Target, a bacterial ArsR family transcriptional regulator: MNQVTALDSKLDALADPTRRAIVELLVQQPHRASDLADATGVTRSRMSKHLRILLDAGIARDERPAHDARSRVFHLQPDAMNDMRRWLEQLQQQWDAQLQSFKEHVERQAE

Starting antibody Fv, with heavy (HC) and light (LC) chains each numbered sequentially: VH: EVQLLESGGGLVQPGGSLRLSCAASGFTFSSYTMAWVRQAPGKGLEWVSLLAIYGGLTYYADSVKGRFTISRDNSKNTLFLQMNRLRVEDTAVYFCVRMRKGDGNYFDLWGRGTLVTVSS VL: DIQMTQSPSTLSASVGDRVTMTCRASQTIEDYLAWYQQKPGKAPKLLIYQASSLQSGIPSRFSGSGSGTEFTLTISSLQPDDVATYYCQQYDGEYTFGLGTKVEIK

This is the structural model for those sequences.
Amino acid sequence: MNQVTALDSKLDALADPTRRAIVELLVQQPHRASDLADATGVTRSRMSKHLRILLDAGIARDERPAHDARSRVFHLQPDAMNDMRRWLEQLQQQWDAQLQSFKEHVERQAE
Amino acid sequence: EVQLLESGGGLVQPGGSLRLSCAASGFTFSSYTMAWVRQAPGKGLEWVSLLAIYGGLTYYADSVKGRFTISRDNSKNTLFLQMNRLRVEDTAVYFCVRMRKGDGNYFDLWGRGTLVTVSS
Amino acid sequence: DIQMTQSPSTLSASVGDRVTMTCRASQTIEDYLAWYQQKPGKAPKLLIYQASSLQSGIPSRFSGSGSGTEFTLTISSLQPDDVATYYCQQYDGEYTFGLGTKVEIK
Repeated sequence: MNQVTALDSKLDALADPTRRAIVELLVQQPHRASDLADATGVTRSRMSKHLRILLDAGIARDERPAHDARSRVFHLQPDAMNDMRRWLEQLQQQWDAQLQSFKEHVERQAE
Repeated sequence: EVQLLESGGGLVQPGGSLRLSCAASGFTFSSYTMAWVRQAPGKGLEWVSLLAIYGGLTYYADSVKGRFTISRDNSKNTLFLQMNRLRVEDTAVYFCVRMRKGDGNYFDLWGRGTLVTVSS
Repeated sequence: DIQMTQSPSTLSASVGDRVTMTCRASQTIEDYLAWYQQKPGKAPKLLIYQASSLQSGIPSRFSGSGSGTEFTLTISSLQPDDVATYYCQQYDGEYTFGLGTKVEIK
């Protein structure tokens, strides 16, 4: 089996529409698992599995407020999307360069 | 008063289509996850589909996936179920249901139901 | 999938009797279980949530108990108004209903 990279883990985590919705909600504000379950319509057990995947991929983190240790609050990790953004930007840059090179070739032939 | 009222049921041939509607009143409709549960004549309850509050997320039972589409219009306080390629096995009373908010994923409000009969 | 098995399928008792019915899950669902009452020709109505919490407006003669895989609904003194089919539903993963227990008066 091939090794899983950090990018691979994040891509796998976000392939699920429910997990993408969870991330969007966490962009807006921190949430408890129950808030996320209410918003996305999934059961508690399924939400726990989704959040585990997001935690393990480094997209989310959790904390327990000092005054209420029973309450886990989930946050989006700072810079969690940076390696995905950089990868997509590099792909786009390479594609633009190929299109530009092809355009220059065609224009030289048309002269 | 707080209520759900289904409509759109009827007799349809196999392969046909129906669209069910559910009118909600007495509560903030847009704040609740909504679902459809069905009951074949003389049988138990079967969850069919669920539509979440956020992101337009939809979930379907395997028996209807690809054939049924759940949707809502929050401006009209209405839930819909588009049923395509109907089969005899889809014959049932269809209930519109509201999911309780909070750490409970159970249905605290049920409509009266609308009968769908699929037969030749 | 989590399967829910209800027993008995039919239960006959006299007015005033203590009535008990069971629901078993194929794997632990902790206390994520609801009970519904469905009277003939009517929609289901929520009775119990979280295995033992009584829904607002439900008579106190109804009670629920259990956790893990085995759950019980009890009617402490059966009334004629309690003739119905009772369904359990798990909500730990998906939304699976039992097949129901039909309660009749002798």

All structures and binding changes here are computed predictions, not measurements.

## Design 1: HC I53R

With HC I53R, the binder's predicted hold on the target tightens. In CDR-H2, HC Ile53 contributes only a main-chain hydrogen bond to target Ala39, near the end of a helix. Arginine gives up that bond but rests against Ala39 and forms a salt bridge with target Asp38. The gain probably comes from placing a long, positive side chain within reach of that carboxylate. This design becomes the current lead.

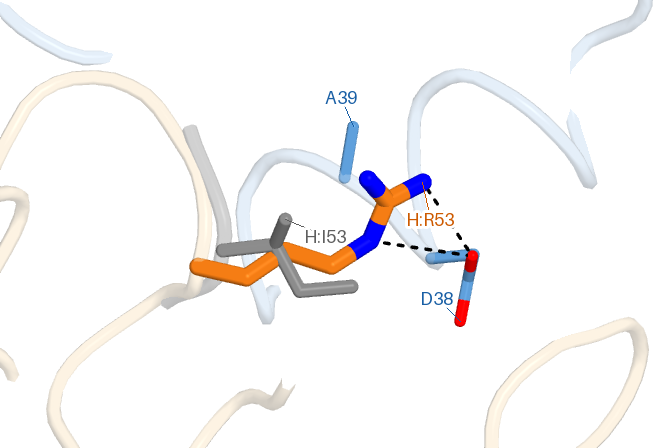
HC I53R beside target Asp38 and Ala39, with the old side chain in gray, the new one in orange and target residues in blue. In every panel, a dashed line is a polar contact in that particular model; only those that persist from model to model count as bonds in the text.

## Design 2: HC G102Y/LC G93S

The modelled interaction between the target and the HC G102Y/LC G93S variant suffers. HC Gly102, in CDR-H3, hydrogen-bonds through its backbone to target Asp38, whereas tyrosine only grazes that residue. In CDR-L3, LC Ser93 turns glycine's faint contact with target Thr43 and Ser45 into a backbone hydrogen bond to Thr43. The lost bond to Asp38 is a plausible cause, since a bulky residue may not follow glycine's backbone path, but the paired swaps cannot be separated. Neither is kept.

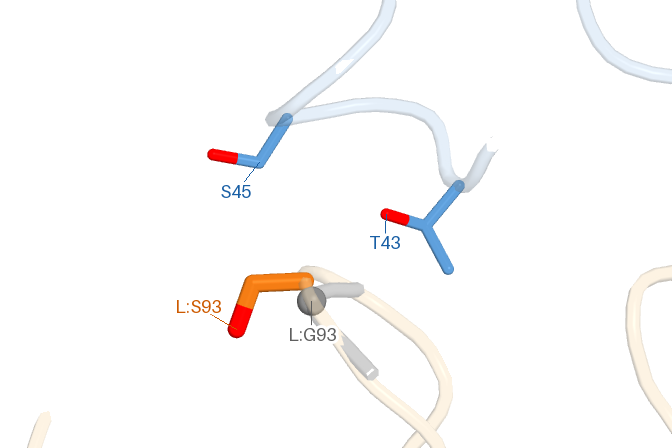
LC G93S with target Thr43 and Ser45.

## Design 3: HC R53T

Judged against the current lead, the HC R53T variant's hold on the target is predicted to be looser. Threonine hydrogen-bonds to the backbone of target Ala39, but it is short and uncharged, and the salt bridge to target Asp38 disappears. Both isoleucine and threonine trail arginine here, which suggests that the charge pair is worth more than a bond to Ala39. HC Arg53 stays.

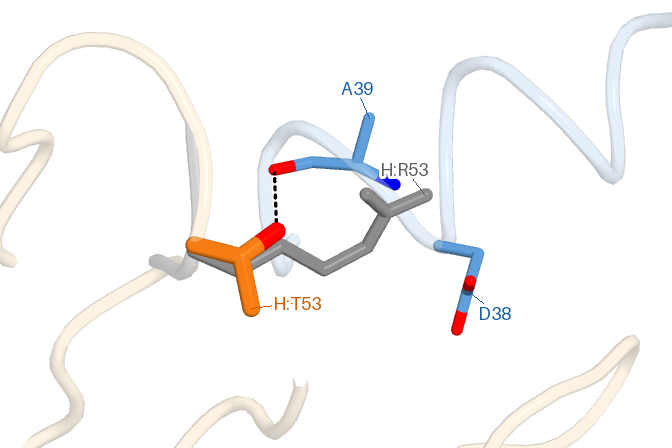
HC R53T with target Asp38 and Ala39.

## Design 4: HC Y59F

The thing to know about HC Y59F is that it weakens the predicted interaction with the target. HC Tyr59, in CDR-H2, lays its ring against target Gly41 and Val42 and hydrogen-bonds to target Thr18 and the backbone of Thr40. Phenylalanine preserves the ring contacts and loses the hydrogen bonds. As the two residues differ only by a hydroxyl, that group appears to be a real anchor, and the tyrosine is retained.

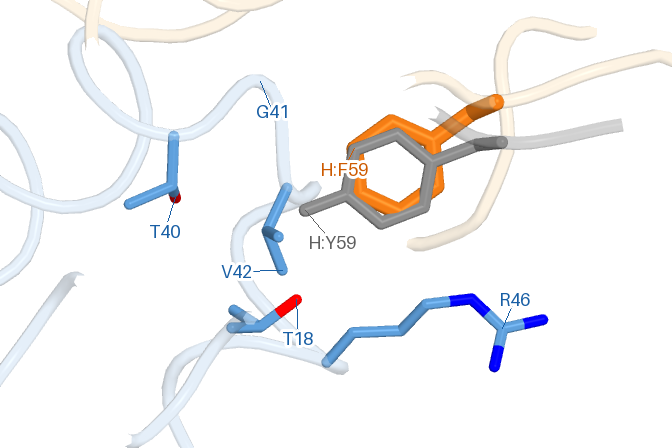
HC Y59F with target Thr18, Thr40, Gly41 and Val42.

## Design 5: LC D92P/Y95H

With LC D92P/Y95H, the binder's computed hold on the target loosens sharply. In the current lead, LC Asp92 makes backbone hydrogen bonds with target Thr43 and Ser45, while LC Tyr95 bonds to the backbone of target Gly41 and leans on Thr43. The variant cannot be placed reliably on the target, so its contacts are unknown. Proline lacks a backbone NH and may distort CDR-L3, and histidine has less reach than tyrosine. Either could be responsible, and both are dropped.

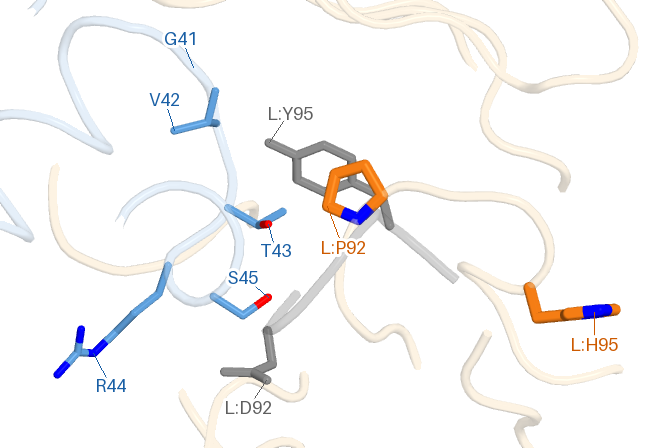
LC D92P/Y95H laid onto the earlier design's pose, with target Gly41 through Ser45.

## Design 6: LC D92L

The predicted interaction between the target and the LC D92L variant suffers. Leucine keeps main-chain bonding with target Ser45 and adds it with Arg44, but loses aspartate's backbone bond to Thr43. The effects spread to the other chain: HC Thr33 gains a bond to the backbone of target Asp38, while HC Leu57 and HC Tyr59 both let go of target Thr18. A small shift of the whole binder may therefore cost more than the local change does. LC Asp92 remains.

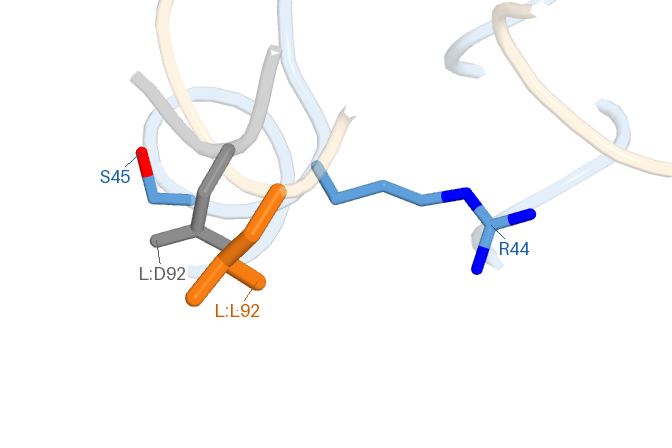
LC D92L with target Arg44 and Ser45.

## Design 7: HC T33N/LC G93E

Judged against the current lead, the HC T33N/LC G93E variant's hold on the target is expected to be firmer. In CDR-H1, HC Thr33 only brushes target Asp38, and the longer asparagine hydrogen-bonds to its backbone. LC Glu93 replaces glycine's marginal contacts by resting on target Ser45 and forming a salt bridge with Lys49. LC Glu30 also picks up a salt bridge with target Arg44.

An extra acid suits this basic stretch of the target, and an amide suits the exposed backbone at a helix end, though neither swap can be credited alone. Both enter the current lead.

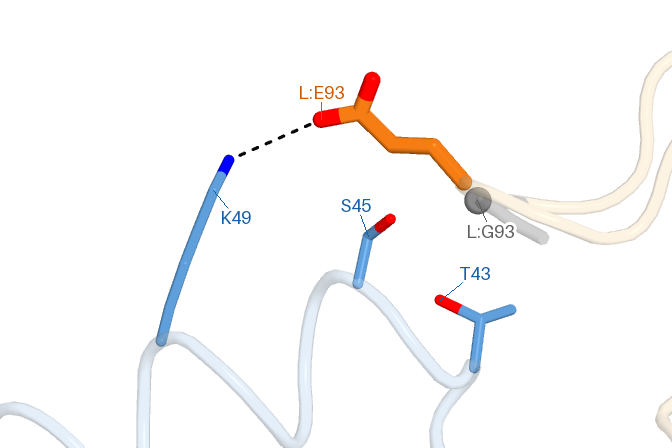
LC G93E with target Thr43, Ser45 and Lys49.

## Design 8: HC M99R

The thing to know about HC M99R is that it leaves the predicted interaction with the target essentially alone. HC Met99, in CDR-H3, has no stable contact with the target. Arginine reaches the backbone of target Ala37, Gly41 and Val42 with hydrogen bonds and lies against Gly41. Elsewhere, HC Arg53 settles closer to target Asp38 and HC Tyr54 loses its packing against target Glu24. The contacts do not explain why the new bonds bring no gain, although shedding water from a charged group could offset them. The swap is not taken up here.

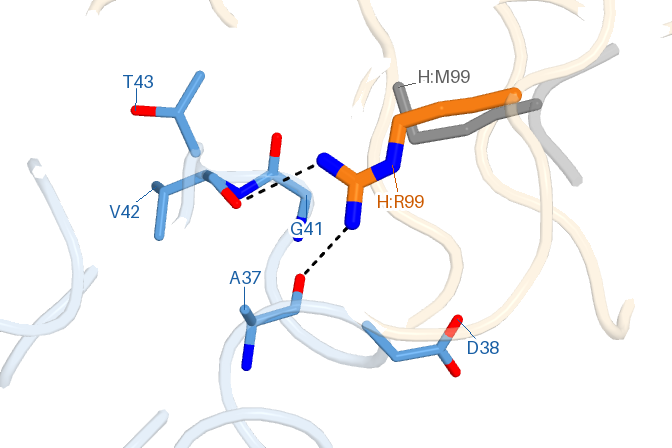
HC M99R with target Ala37, Gly41 and Val42.

## Design 9: LC D92Y

With LC D92Y, the binder's modelled hold on the target is about unchanged. In the current lead, LC Asp92 adds a salt bridge with target Arg44 and a side-chain bond to Ser45 to its backbone bonds. Tyrosine loses those side-chain interactions but packs against Ser45 and keeps backbone bonds with Thr43 and Ser45. LC Glu30 also loses its bridge to Arg44, while LC Glu93 gains contact with target Arg46.

The charge at this position thus seems dispensable. What may matter more is the bond to Thr43, which tyrosine preserves and leucine does not. The current lead keeps its aspartate.

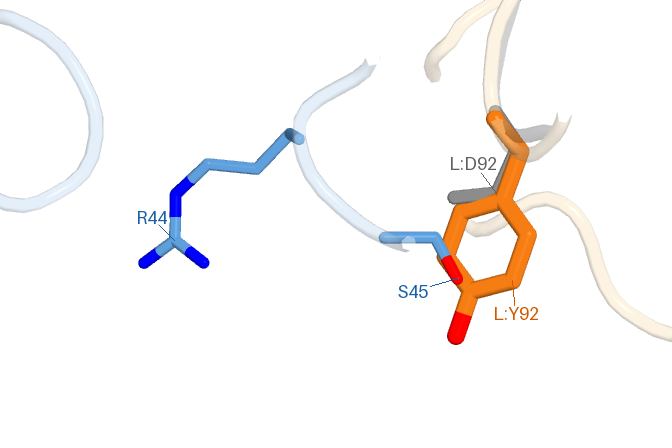
LC D92Y with target Arg44 and Ser45.

## Design 10: HC N33D/LC Y95F

The computed interaction between the target and the HC N33D/LC Y95F variant suffers badly. The binder adopts a different pose, in which HC Asp33 pairs with target Arg64 and Arg72 and sits close to the like charge of Asp62. LC Phe95 makes no lasting contact.

Each swap removes a hydrogen-bond donor: the amide that bonds to the backbone of target Asp38, and the hydroxyl that bonds to the backbone of Gly41. Aspartate would also be repelled near Asp38. These losses could together unseat the binder, and both swaps are discarded.

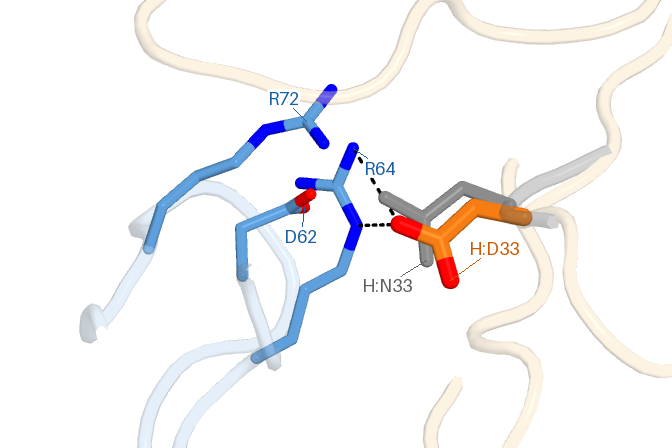
HC N33D with target Asp62, Arg64 and Arg72, the old binder laid onto the new pose.

## Design 11: HC Y54E

Judged against the current lead, the HC Y54E variant's predicted hold on the target is looser. HC Tyr54, in CDR-H2, covers a helical patch formed by target Ala21, Glu24, Leu25 and Ala39, and hydrogen-bonds to Glu24. Glutamate keeps the Leu25 and Ala39 contacts, including the main-chain bond, but loses Ala21 and Glu24. Added contact between HC Arg53 and target Asp38 does not compensate. A largely nonpolar patch with an acid at its edge probably suits tyrosine better than another acid, and HC Tyr54 stays.

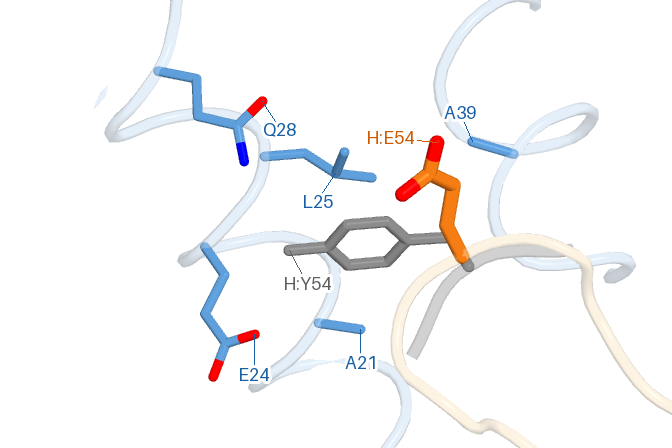
HC Y54E with target Ala21, Glu24, Leu25 and Ala39.

## Design 12: HC M99R/LC D92Y

The thing to know about HC M99R/LC D92Y is that it makes little difference to the predicted interaction with the target. HC Arg99 again reaches target Gly41, but now hydrogen-bonds only to the backbone of Val42. LC Tyr92 keeps the backbone bond to target Thr43 and rests on Ser45, without aspartate's other bonds. Target Arg44 loses LC Asp92 and LC Glu30 as salt-bridge partners and gains HC Asp103. These individually neutral swaps appear to trade contacts when combined too, and the current lead stands.

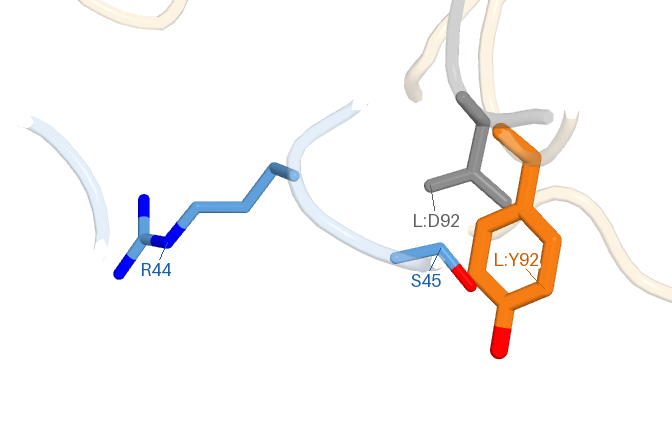
LC D92Y with target Arg44 and Ser45.

## Design 13: HC N33D/Y59W

With HC N33D/Y59W, the binder's expected hold on the target loosens. The pose changes again. HC Asp33 leaves the backbone of target Asp38 for a salt bridge with Arg64, close to Asp62. HC Trp59 lies against target Arg70, without tyrosine's contacts to Thr18, Thr40 and Val42. Both designs carrying HC Asp33 move toward the same site, which casts suspicion on that acid, though each also replaces a hydrogen-bonding tyrosine. Neither swap is carried forward.

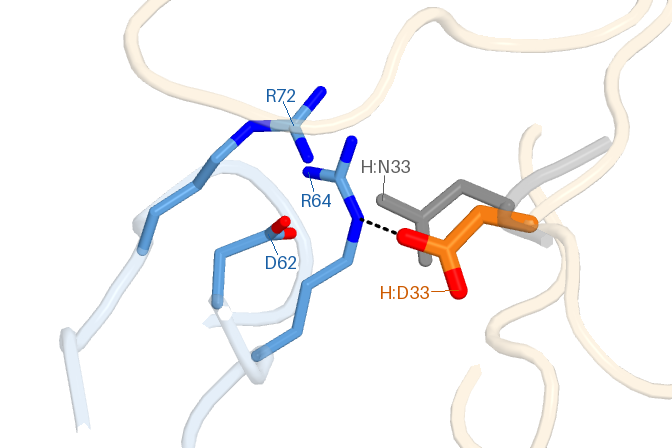
HC N33D with target Asp62, Arg64 and Arg72, the old binder laid onto the new pose.

## Design 14: HC M99R/N105G

The modelled interaction between the target and the HC M99R/N105G variant benefits. HC Arg99 bonds to the backbone of target Ala37, Gly41 and Val42, as it does when introduced alone. Further along CDR-H3, HC Asn105 had bonded to the backbone of Val42 and touched Thr43, and glycine gives up both contacts.

Since HC M99R alone is neutral, removing the asparagine makes the difference in this setting. The two side chains may crowd each other or compete for Val42, or glycine may let the loop relax. HC N105G is not tested alone, so it may help only alongside the arginine. Both swaps join the current lead.

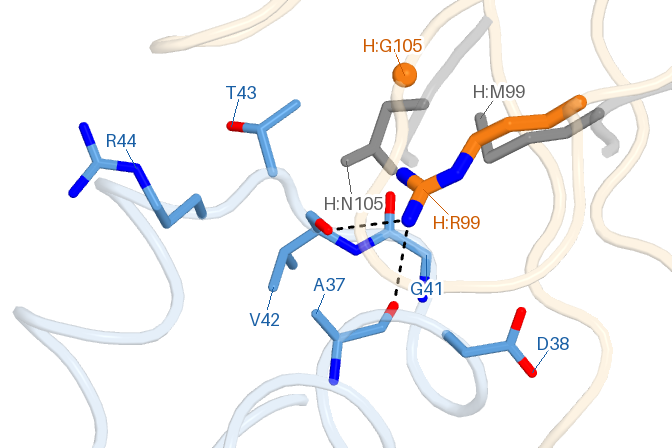
HC M99R/N105G with target Ala37, Gly41, Val42 and Thr43.

## Design 15: HC K101S/LC E93G

Judged against the current lead, the HC K101S/LC E93G variant's hold on the target is predicted to be much looser. At HC position 101 in CDR-H3, lysine and serine alike only skim target Asp38. LC Glu93 rests on target Ser45 in the current lead, and glycine leaves just faint contact with Thr43, Ser45 and Arg46. These small changes do not account for so large a drop. Longer-range attraction may contribute, as the swaps remove a positive charge near an acid and a negative charge near basic residues. Both are rejected.

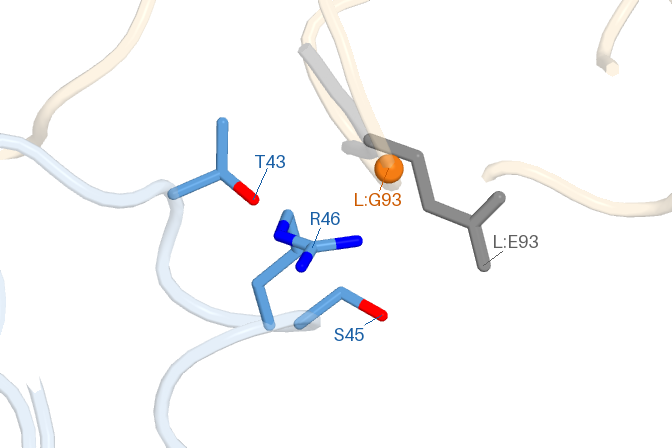
LC E93G with target Thr43, Ser45 and Arg46.

## Design 16: HC R53L/R99M

The thing to know about HC R53L/R99M is that it greatly weakens the predicted interaction with the target. HC Leu53 still touches target Ala39 but cannot form the salt bridge with Asp38. HC Met99 hardly reaches target Gly41 and loses arginine's backbone bonds, with HC Asn105 no longer present to bond to Val42. HC Tyr59 also loses contact with Gly41, and LC Asp92 its main-chain pairing with target Ser45. The loss at position 53 fits the earlier designs, but each swap's share is unknown. Both arginines stay.

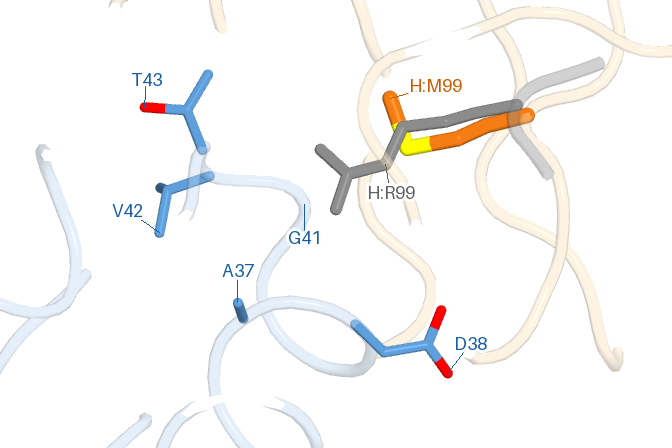
HC R99M with target Ala37, Gly41 and Val42.

## The resulting design and what the target wants

The best design overall is design 14, which carries HC T33N/I53R/M99R/N105G and LC G93E. It has a confidently modelled interface and is predicted to bind far better than the starting antibody.

Its sequence: VH: EVQLLESGGGLVQPGGSLRLSCAASGFTFSSYNMAWVRQAPGKGLEWVSLLARYGGLTYYADSVKGRFTISRDNSKNTLFLQMNRLRVEDTAVYFCVRRRKGDGGYFDLWGRGTLVTVSS VL: DIQMTQSPSTLSASVGDRVTMTCRASQTIEDYLAWYQQKPGKAPKLLIYQASSLQSGIPSRFSGSGSGTEFTLTISSLQPDDVATYYCQQYDEEYTFGLGTKVEIK

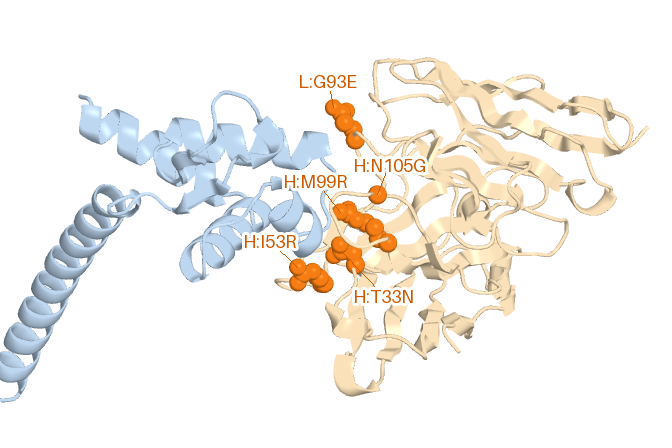
The whole final complex, with the target in pale blue, the binder in pale orange and the side chains that differ from the start as orange spheres.

The predictions favor a binder that offers positive charge and hydrogen-bond donors to the helix end and loop running from target Ala37 to Thr43. HC Arg53 pairs with target Asp38, while HC Asn33, HC Arg99 and LC Tyr95 bond to exposed target backbone. The arginine at HC 99 pays off when paired with glycine at HC 105, and HC Gly102 keeps its own backbone close to Asp38.

On the neighboring helical surface, they favor tyrosines: HC Tyr54 over target Ala21, Glu24 and Leu25, and HC Tyr59 with its hydroxyl at Thr18 and Thr40. Around target Arg44, Ser45 and Arg46, they favor an acidic light chain, with LC Glu30, Glu93 and Glu94. LC position 92 accepts aspartate or tyrosine, both of which keep the backbone bond to Thr43.

The predictions disfavor uncharged residues at HC 53, glutamate at HC 54, loss of the hydroxyl at HC 59 and leucine at LC 92. On the evidence of paired swaps only, they also warn against aspartate at HC 33, bulk at HC 102, proline at LC 92, replacing LC Tyr95, and removing the charges at HC 101 and LC 93 together.